# Side-chain variants of a minibinder against a plasmid stabilization protein

An arginine projecting from a helix is the most distinctive residue of this site, with acidic, basic, polar and hydrophobic binder side chains all gathered around it. It belongs to the target, a plasmid stabilization protein from Hyphomicrobiales, which is paired here with a helical minibinder of 78 residues. All structures and changes in binding are computed from modelled interfaces, not measured.

Target sequence: MNYAVSFAPTATADLEEVFDYIAGNSGEQIARNYVAEIYRYCLGLDTFPHRGTGRDDLLPGLRLVGFKHQATIAFLIEDTNVFIIRVFYGGRDIRFSDE

Starting binder sequence: MKHPRAVRFVRRLLEKGEPDSIELALVIAAAEDPELRPEALRAADRIAAKIDRGEPLSPEDLEEARRLIEKLERRARQ

Folding the sequences together gives this model.
């Protein structure tokens, strides 16, 4: 059955930063199209969300999936919920602590 | 709703007025508000199809987008 997809404030902030970065380097039209594609991909995790690599070692229920070789989407699956928690872009270090 | 930054971003995209800005605004609205999601995604899909065909947006497309974003903003203040 379908999962309920939601976005954490951290993921929303990450996606705005991705927009700003791409807009500054490649132009606003490219940024708008790319970020729309990421959002649409995340919303599509309402079906068959067990994609990418499980990383329970980092956070219970965590999965990481790559998007177009430049972004990594971090999300949690719990019951019938998918929580998008971070979007990492440009090969940045993947971490979930403030250290 | 707990993402006022996203709502401000959506308003900024809507005010820019370009077809792909309006599409993104609707996609973000769908992401942020599950109650609006089906209607917002259908509107975004119609706009994406017009962009692919090189067809300009109609006044009805723009009014629909404005109405949905206004609803997102109202619901975010609840």
């Amino acid at each position: 059955m379908n999962y309920a997809v939601s976005f954490a404030p951290t993921a929303t902030a990450d996606l705005e930063e991705v927009f700003d970065y791409i807009a500054g380097n490649s132009g606003e039209q490219i940024a708008r199209n790319y970020v729309a594609e990421i959002y649409r991909y995340c919303l599509g995790l309402d079906t068959f969300p067990h994609r990418g690599t499980g990383r329970d070692d980092l956070l219970p229920g965590l999965r990481l999936v790559g998007f177009k070789h430049q972004a990594t989407i971090a999300f949690l699956i719990e019951d019938t919920n998918v929580f998008i928690i971070r979007v990492f872009y440009g090969g940045r270090d993947i971490r979930f602590s403030d250290e | 709703m707990k993402h006022p930054r996203a709502v401000r971003f959506v308003r900024r995209l809507l005010e820019k007025g370009e077809p792909d800005s309006i599409e993104l605004a609707l996609v973000i609205a769908a992401a942020e508000d599950p109650e609006l999601r089906p209607e917002a995604l259908r509107a975004a899909d119609r706009i994406a199809a017009k962009i692919d065909r090189g067809e300009p947006l109609s006044p009805e497309d723009l009014e629909e987008a404005r109405r949905l974003i206004e609803k997102l903003e109202r619901r975010a203040r609840q």

Each step mutates the template, meaning the best design so far, and is judged against it.

## The central helix and its neighbours

Step 1 introduces p.Leu24Arg, which is predicted to destabilize the complex severely. Binder Leu24, on helix 2, lies against target Phe19, Arg32, Val35 and Ala36, and with arginine in its place the binder cannot be docked reliably. The likely cause is a positive charge forced into a largely nonpolar patch, next to the target's own arginine.

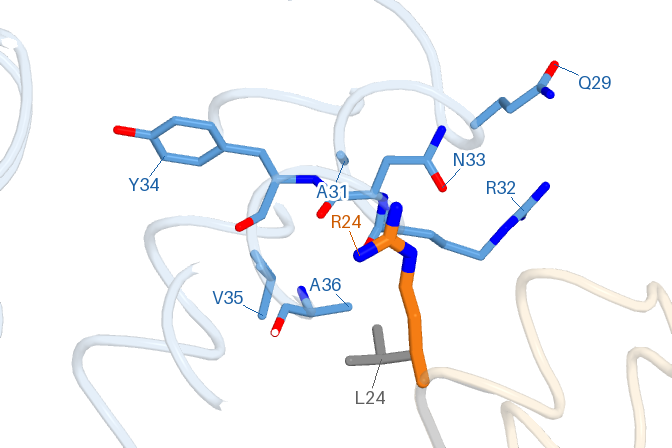
The p.Leu24Arg variant is laid onto the template's pose, with the old side chain in gray, the new one in orange and target residues, including Arg32, Val35 and Ala36, in blue. In every panel, a dashed line is a polar contact in that particular model; the text goes by what most predictions agree on, which may be fewer bonds.

Step 2 combines p.Glu32Ser with p.Arg37Ala, and the variant is expected to be a much weaker binder. In the template, binder Glu32 on helix 2 hydrogen-bonds to target Thr12, while binder Arg37 on helix 3 bonds to the backbone of target Val5 and rests on Leu43. Neither shorter replacement holds a lasting contact. Lost reach is a plausible explanation, although this step cannot divide the cost between the two mutations.

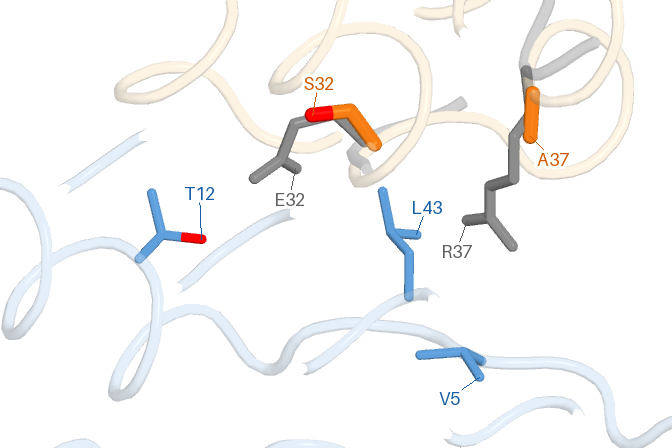
Mutations p.Glu32Ser and p.Arg37Ala are shown with target Val5, Thr12 and Leu43.

In step 3, p.Ala31Met is expected to reduce affinity sharply. The methyl group of binder Ala31, on helix 2, fits against target Phe7, Tyr39 and Leu43, whereas the methionine variant has no dependable binding arrangement. Methionine suits such neighbours chemically, so the problem is probably lack of room.

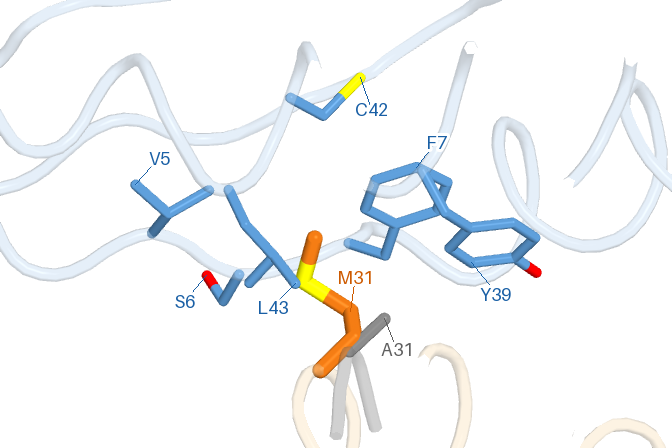
The site of p.Ala31Met is drawn with target residues including Phe7, Tyr39 and Leu43.

## Around target Leu43

Step 4 places p.Leu41Tyr and p.Ala44Gly in helix 3, and the result is far inferior by the score. Tyrosine keeps the leucine's contact with target Leu43, and binder position 44 only grazes target Arg40 before and after. These local contacts do not explain the decline. Glycine may loosen the helix or the aromatic ring may fit less well, but neither is tested alone.

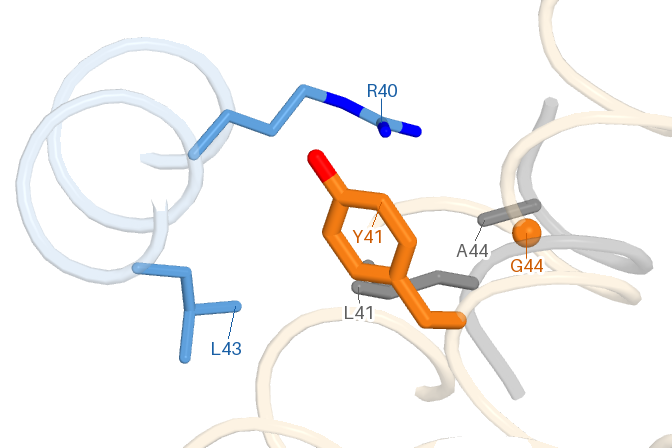
Mutations p.Leu41Tyr and p.Ala44Gly appear beside target Arg40 and Leu43.

With p.Arg37Tyr, step 5 is predicted to destabilize the complex greatly. Tyrosine still leans on target Leu43 but lacks the arginine's hydrogen bond to the backbone of target Val5. Other contacts shift too, and binder Leu41 leaves target Leu43. Both replacements of binder Arg37 lose the backbone bond, which suggests that a long, flexible hydrogen-bond donor matters here.

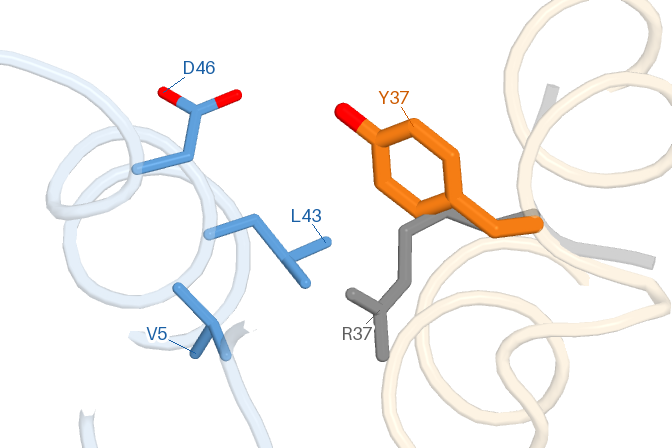
The p.Arg37Tyr mutation is shown with target Val5, Leu43 and Asp46.

Step 6, p.Ala30Glu, is expected to give a far weaker binder. Binder Ala30 on helix 2 scarcely reaches target Leu43, and glutamate makes fuller contact with it. However, binder Arg37 and Leu41 both lose their hold on that leucine, and binder Asp45 loses its salt bridge to target Arg40. The charged side chain appears to displace better partners from a hydrophobic surface.

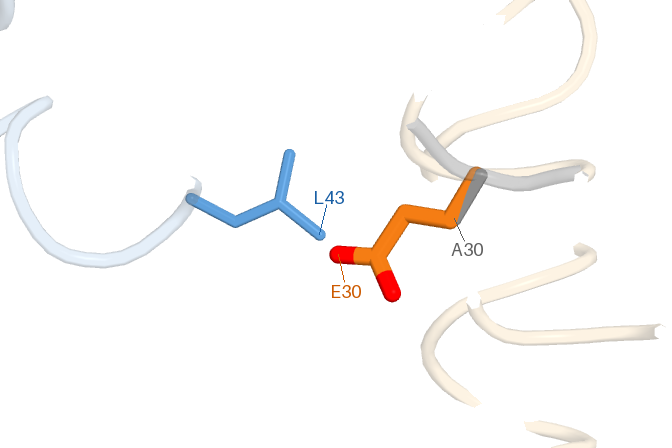
Target Leu43 is drawn next to p.Ala30Glu.

## Along helix 2 and its flanks

Step 7 makes p.Asp20Met, which is expected to reduce affinity substantially. Binder Asp20, at the start of helix 2, lies against target Arg32 and forms a salt bridge with it. Methionine spreads across target Gln29, Arg32 and Asn33 without pairing with the charge. All of these neighbours are polar, so a hydrophobic side chain is probably a poor match despite its broader contact.

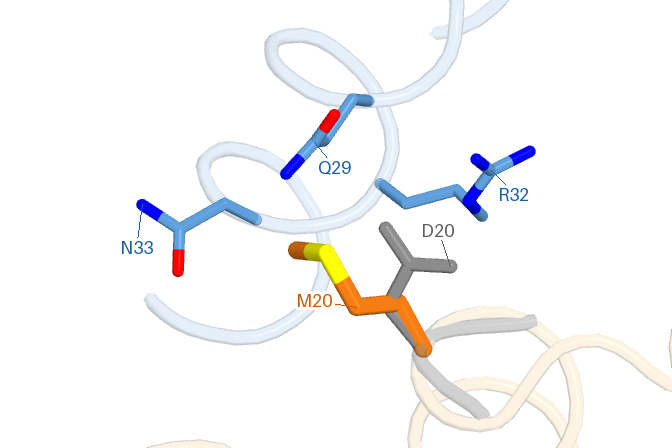
The p.Asp20Met mutation appears with target Gln29, Arg32 and Asn33.

In step 8, p.Glu32Ser and p.Ala44Gln together are predicted to destabilize the complex markedly. The template has a hydrogen bond from binder Glu32 to target Thr12 and a glancing contact from binder Ala44 to target Arg40. The variant cannot be placed on the target with confidence, so its contacts offer no explanation, and either mutation could be responsible.

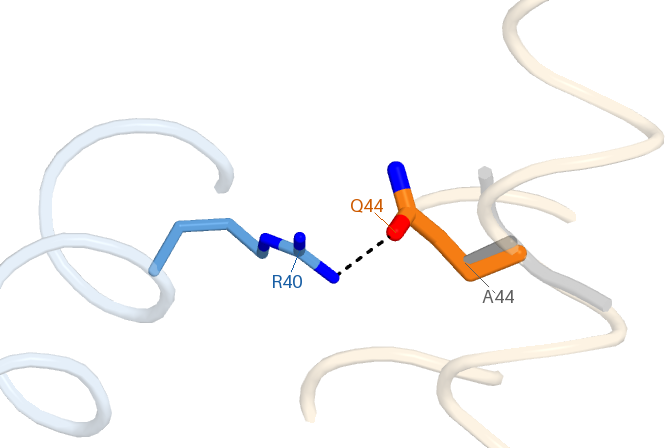
The p.Ala44Gln mutation is shown near target Arg40.

Step 9 pairs p.Arg5Asn with p.Asp20Gln and is expected to leave affinity about unchanged, so the template stays. Binder Arg5, on helix 1, contacts target Ala13 and forms a salt bridge with Glu16, whereas asparagine only brushes that surface. Binder Arg8 now pairs with target Glu16, and binder Arg12 with the target's Asp20, which may compensate. Glutamine at binder position 20 stays against target Arg32 without a salt bridge, suggesting that a neutral polar residue can serve there.

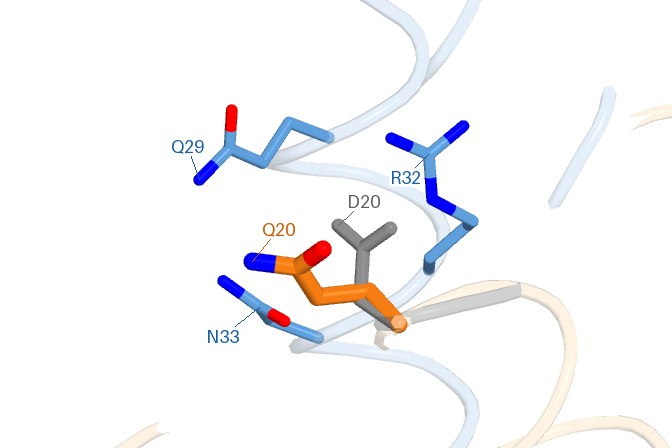
Target Gln29, Arg32 and Asn33 are drawn around p.Asp20Gln.

Step 10 introduces p.Ile28Met, which is expected to enhance affinity and is carried into the template. Both side chains lie against target Tyr39 from helix 2. Elsewhere, binder Leu24 loses contact with target Phe19, and binder Glu32 loses its hydrogen bond to target Thr12. The contacts alone do not explain the gain, but unbranched, flexible methionine may follow the aromatic ring more closely than isoleucine does.

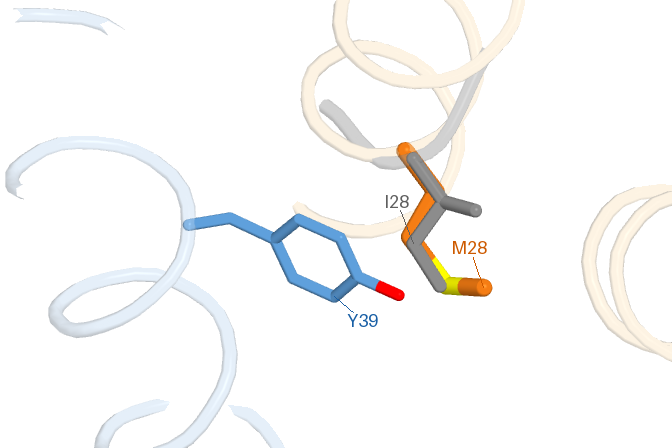
The p.Ile28Met mutation is shown against target Tyr39.

Step 11 applies p.Leu24Gln and p.Ala48Lys, giving a design that is much inferior by the score. Binder Leu24 contacts target Arg32, Val35 and Ala36, and glutamine exchanges Val35 for Phe19. Binder position 48, on helix 3, remains at the fringe of target Arg40. Burying a polar amide may be costly, in line with step 1, although a lysine near the target arginine could also contribute.

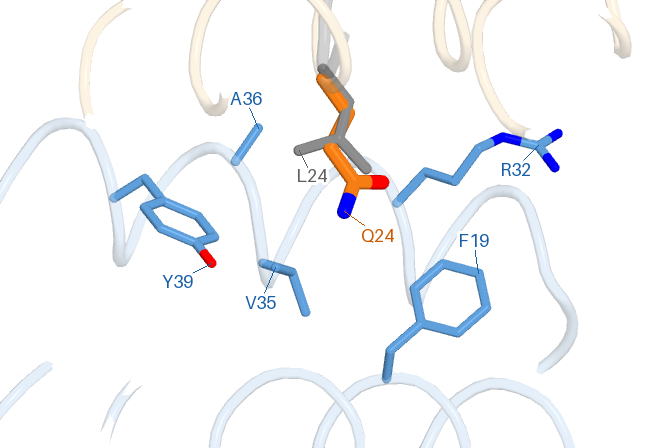
The p.Leu24Gln mutation appears among target Phe19, Arg32, Val35, Ala36 and Tyr39.

## Around target Arg32 and Arg40

In step 12, p.Asp20Ser and p.Glu32Leu are predicted to stabilize the complex, and both join Met28 in the template. Serine stays against target Arg32 and replaces the salt bridge with a hydrogen bond. Binder Leu32, like the glutamate it replaces, hardly meets target Thr12, while binder His3 gains a hydrogen bond to the backbone of target Phe7. The benefit could come from the compact polar contact, from removing a carboxylate with no target partner, or from both.

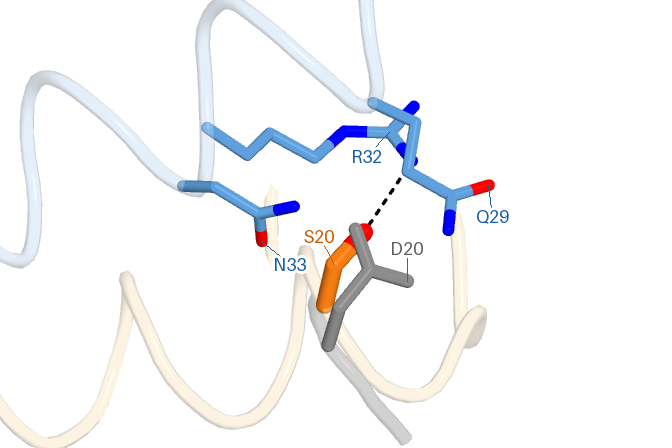
The p.Asp20Ser mutation is drawn with target Gln29, Arg32 and Asn33.

Step 13 combines p.Glu18Tyr and p.Asp45Glu, and the variant is expected to be a weaker binder. Binder Glu18, in the loop before helix 2, forms a salt bridge with target Arg32, and binder Asp45 on helix 3 forms one with target Arg40. Both bridges give way to marginal contacts, and either loss may account for the outcome. Glutamate keeps the charge at position 45, so that pairing seems to depend on side-chain length as well.

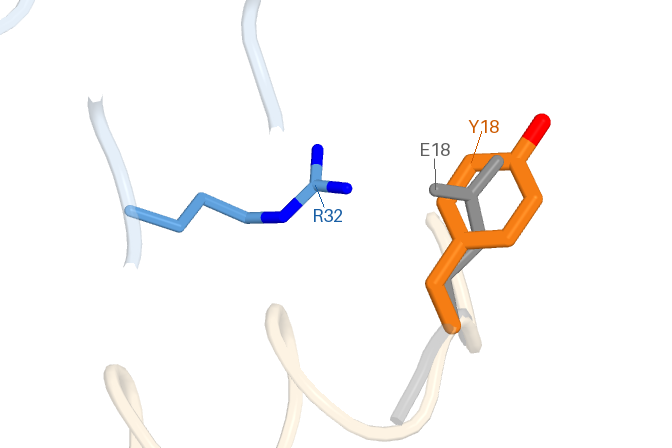
Target Arg32 is shown beside p.Glu18Tyr.

Step 14, with p.Leu24Tyr and p.Asp45Leu, is expected to reduce affinity greatly. In the template, binder Leu24 sits against target Arg32, Val35 and Ala36, and binder Asp45 pairs with target Arg40. No trustworthy bound structure emerges for the variant. Tyrosine may be too bulky for the patch and leucine cannot form a salt bridge, but their effects are not separated.

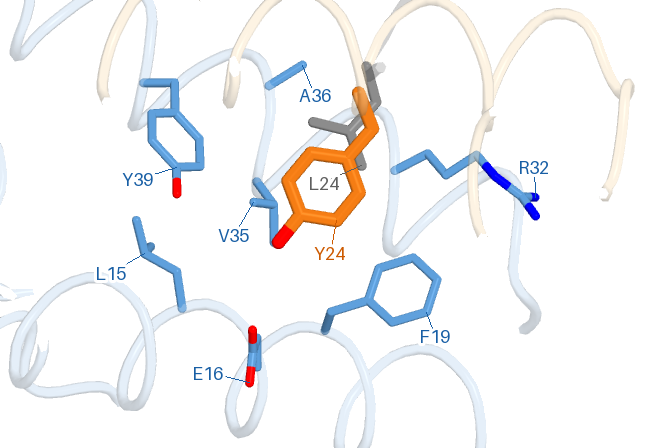
The site of p.Leu24Tyr is shown with target residues including Phe19, Arg32, Val35 and Ala36.

The p.Ser20Arg variant of step 15 is inferior to the template by the score. The new arginine still touches target Arg32 but lacks serine's hydrogen bond to it. Two adjacent positive charges probably add to the cost, which a salt bridge gained between binder Lys16 and target Glu28 does not offset.

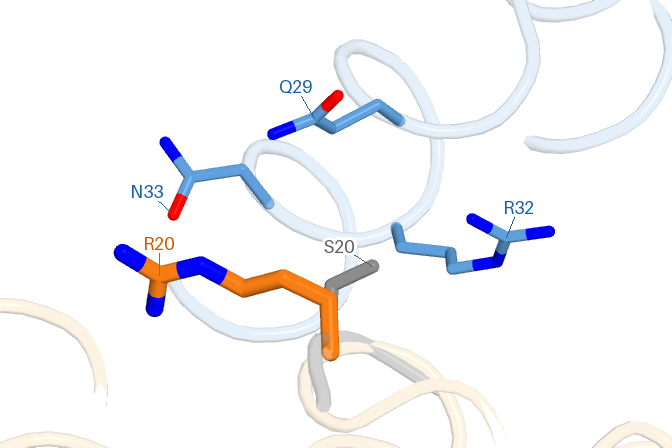
The p.Ser20Arg mutation appears with target Gln29, Arg32 and Asn33.

Step 16 makes p.Lys16Ser, which is roughly equivalent by the score and is not carried forward. Binder Lys16, on helix 1, sits near the like charge of target Arg32, whereas serine has no persistent target contact. Binder Ser21 gains a hydrogen bond to that arginine, but binder Glu18 loses its salt bridge to it. Any relief of repulsion may be cancelled by this rearrangement.

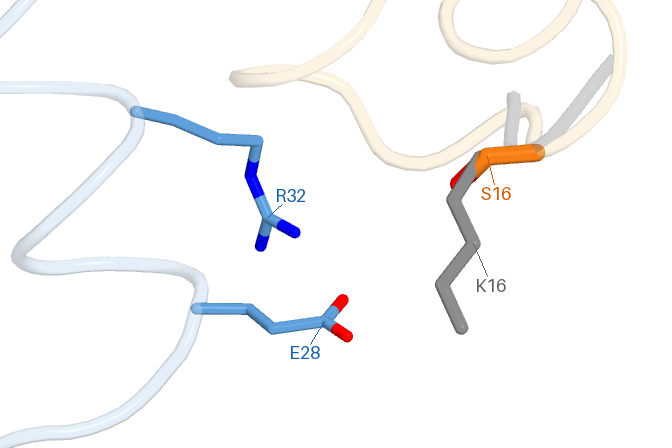
The p.Lys16Ser mutation is drawn with target Glu28 and Arg32.

## The whole interface

The best design is that of step 12, carrying p.Asp20Ser, p.Ile28Met and p.Glu32Leu. It is expected to be a far stronger binder than the starting design, and its interface is predicted with confidence.

Final binder sequence: MKHPRAVRFVRRLLEKGEPSSIELALVMAAALDPELRPEALRAADRIAAKIDRGEPLSPEDLEEARRLIEKLERRARQ

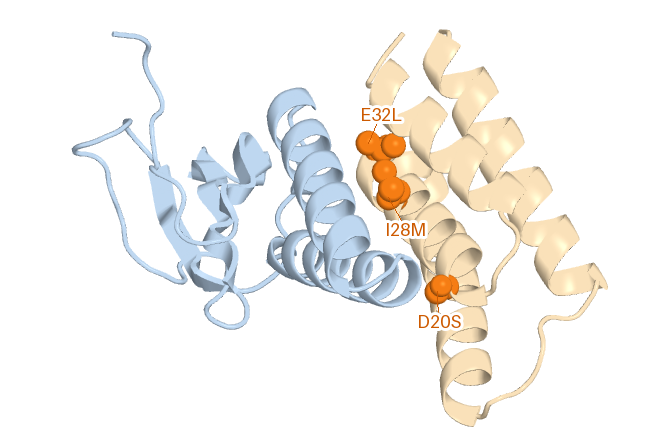
The final complex is shown with the target in pale blue, the binder in pale orange and the side chains that differ from the start as orange spheres.

The predictions favor a closely fitted hydrophobic face on binder helix 2. It places Leu24 against target Arg32, Val35 and Ala36, Val27 and Met28 against target Tyr39, and a small Ala31 against target Phe7, Tyr39 and Leu43. Methionine is preferred to isoleucine at position 28, the only gain traced to a single mutation.

Around that face, they favor binder Arg37 reaching the backbone of target Val5, and a polar residue without positive charge, such as serine, at binder position 20. Paired mutations give more tentative support to binder Glu18 and Asp45, opposite target Arg32 and Arg40, and to leucine at binder position 32. Binder Arg5 and Lys16 appear more tolerant of change.

On the binder, the predictions disfavor arginine at position 24, and probably other polar or bulky residues there. They also weigh against extra bulk at position 31, glutamate at position 30, and methionine or arginine at position 20.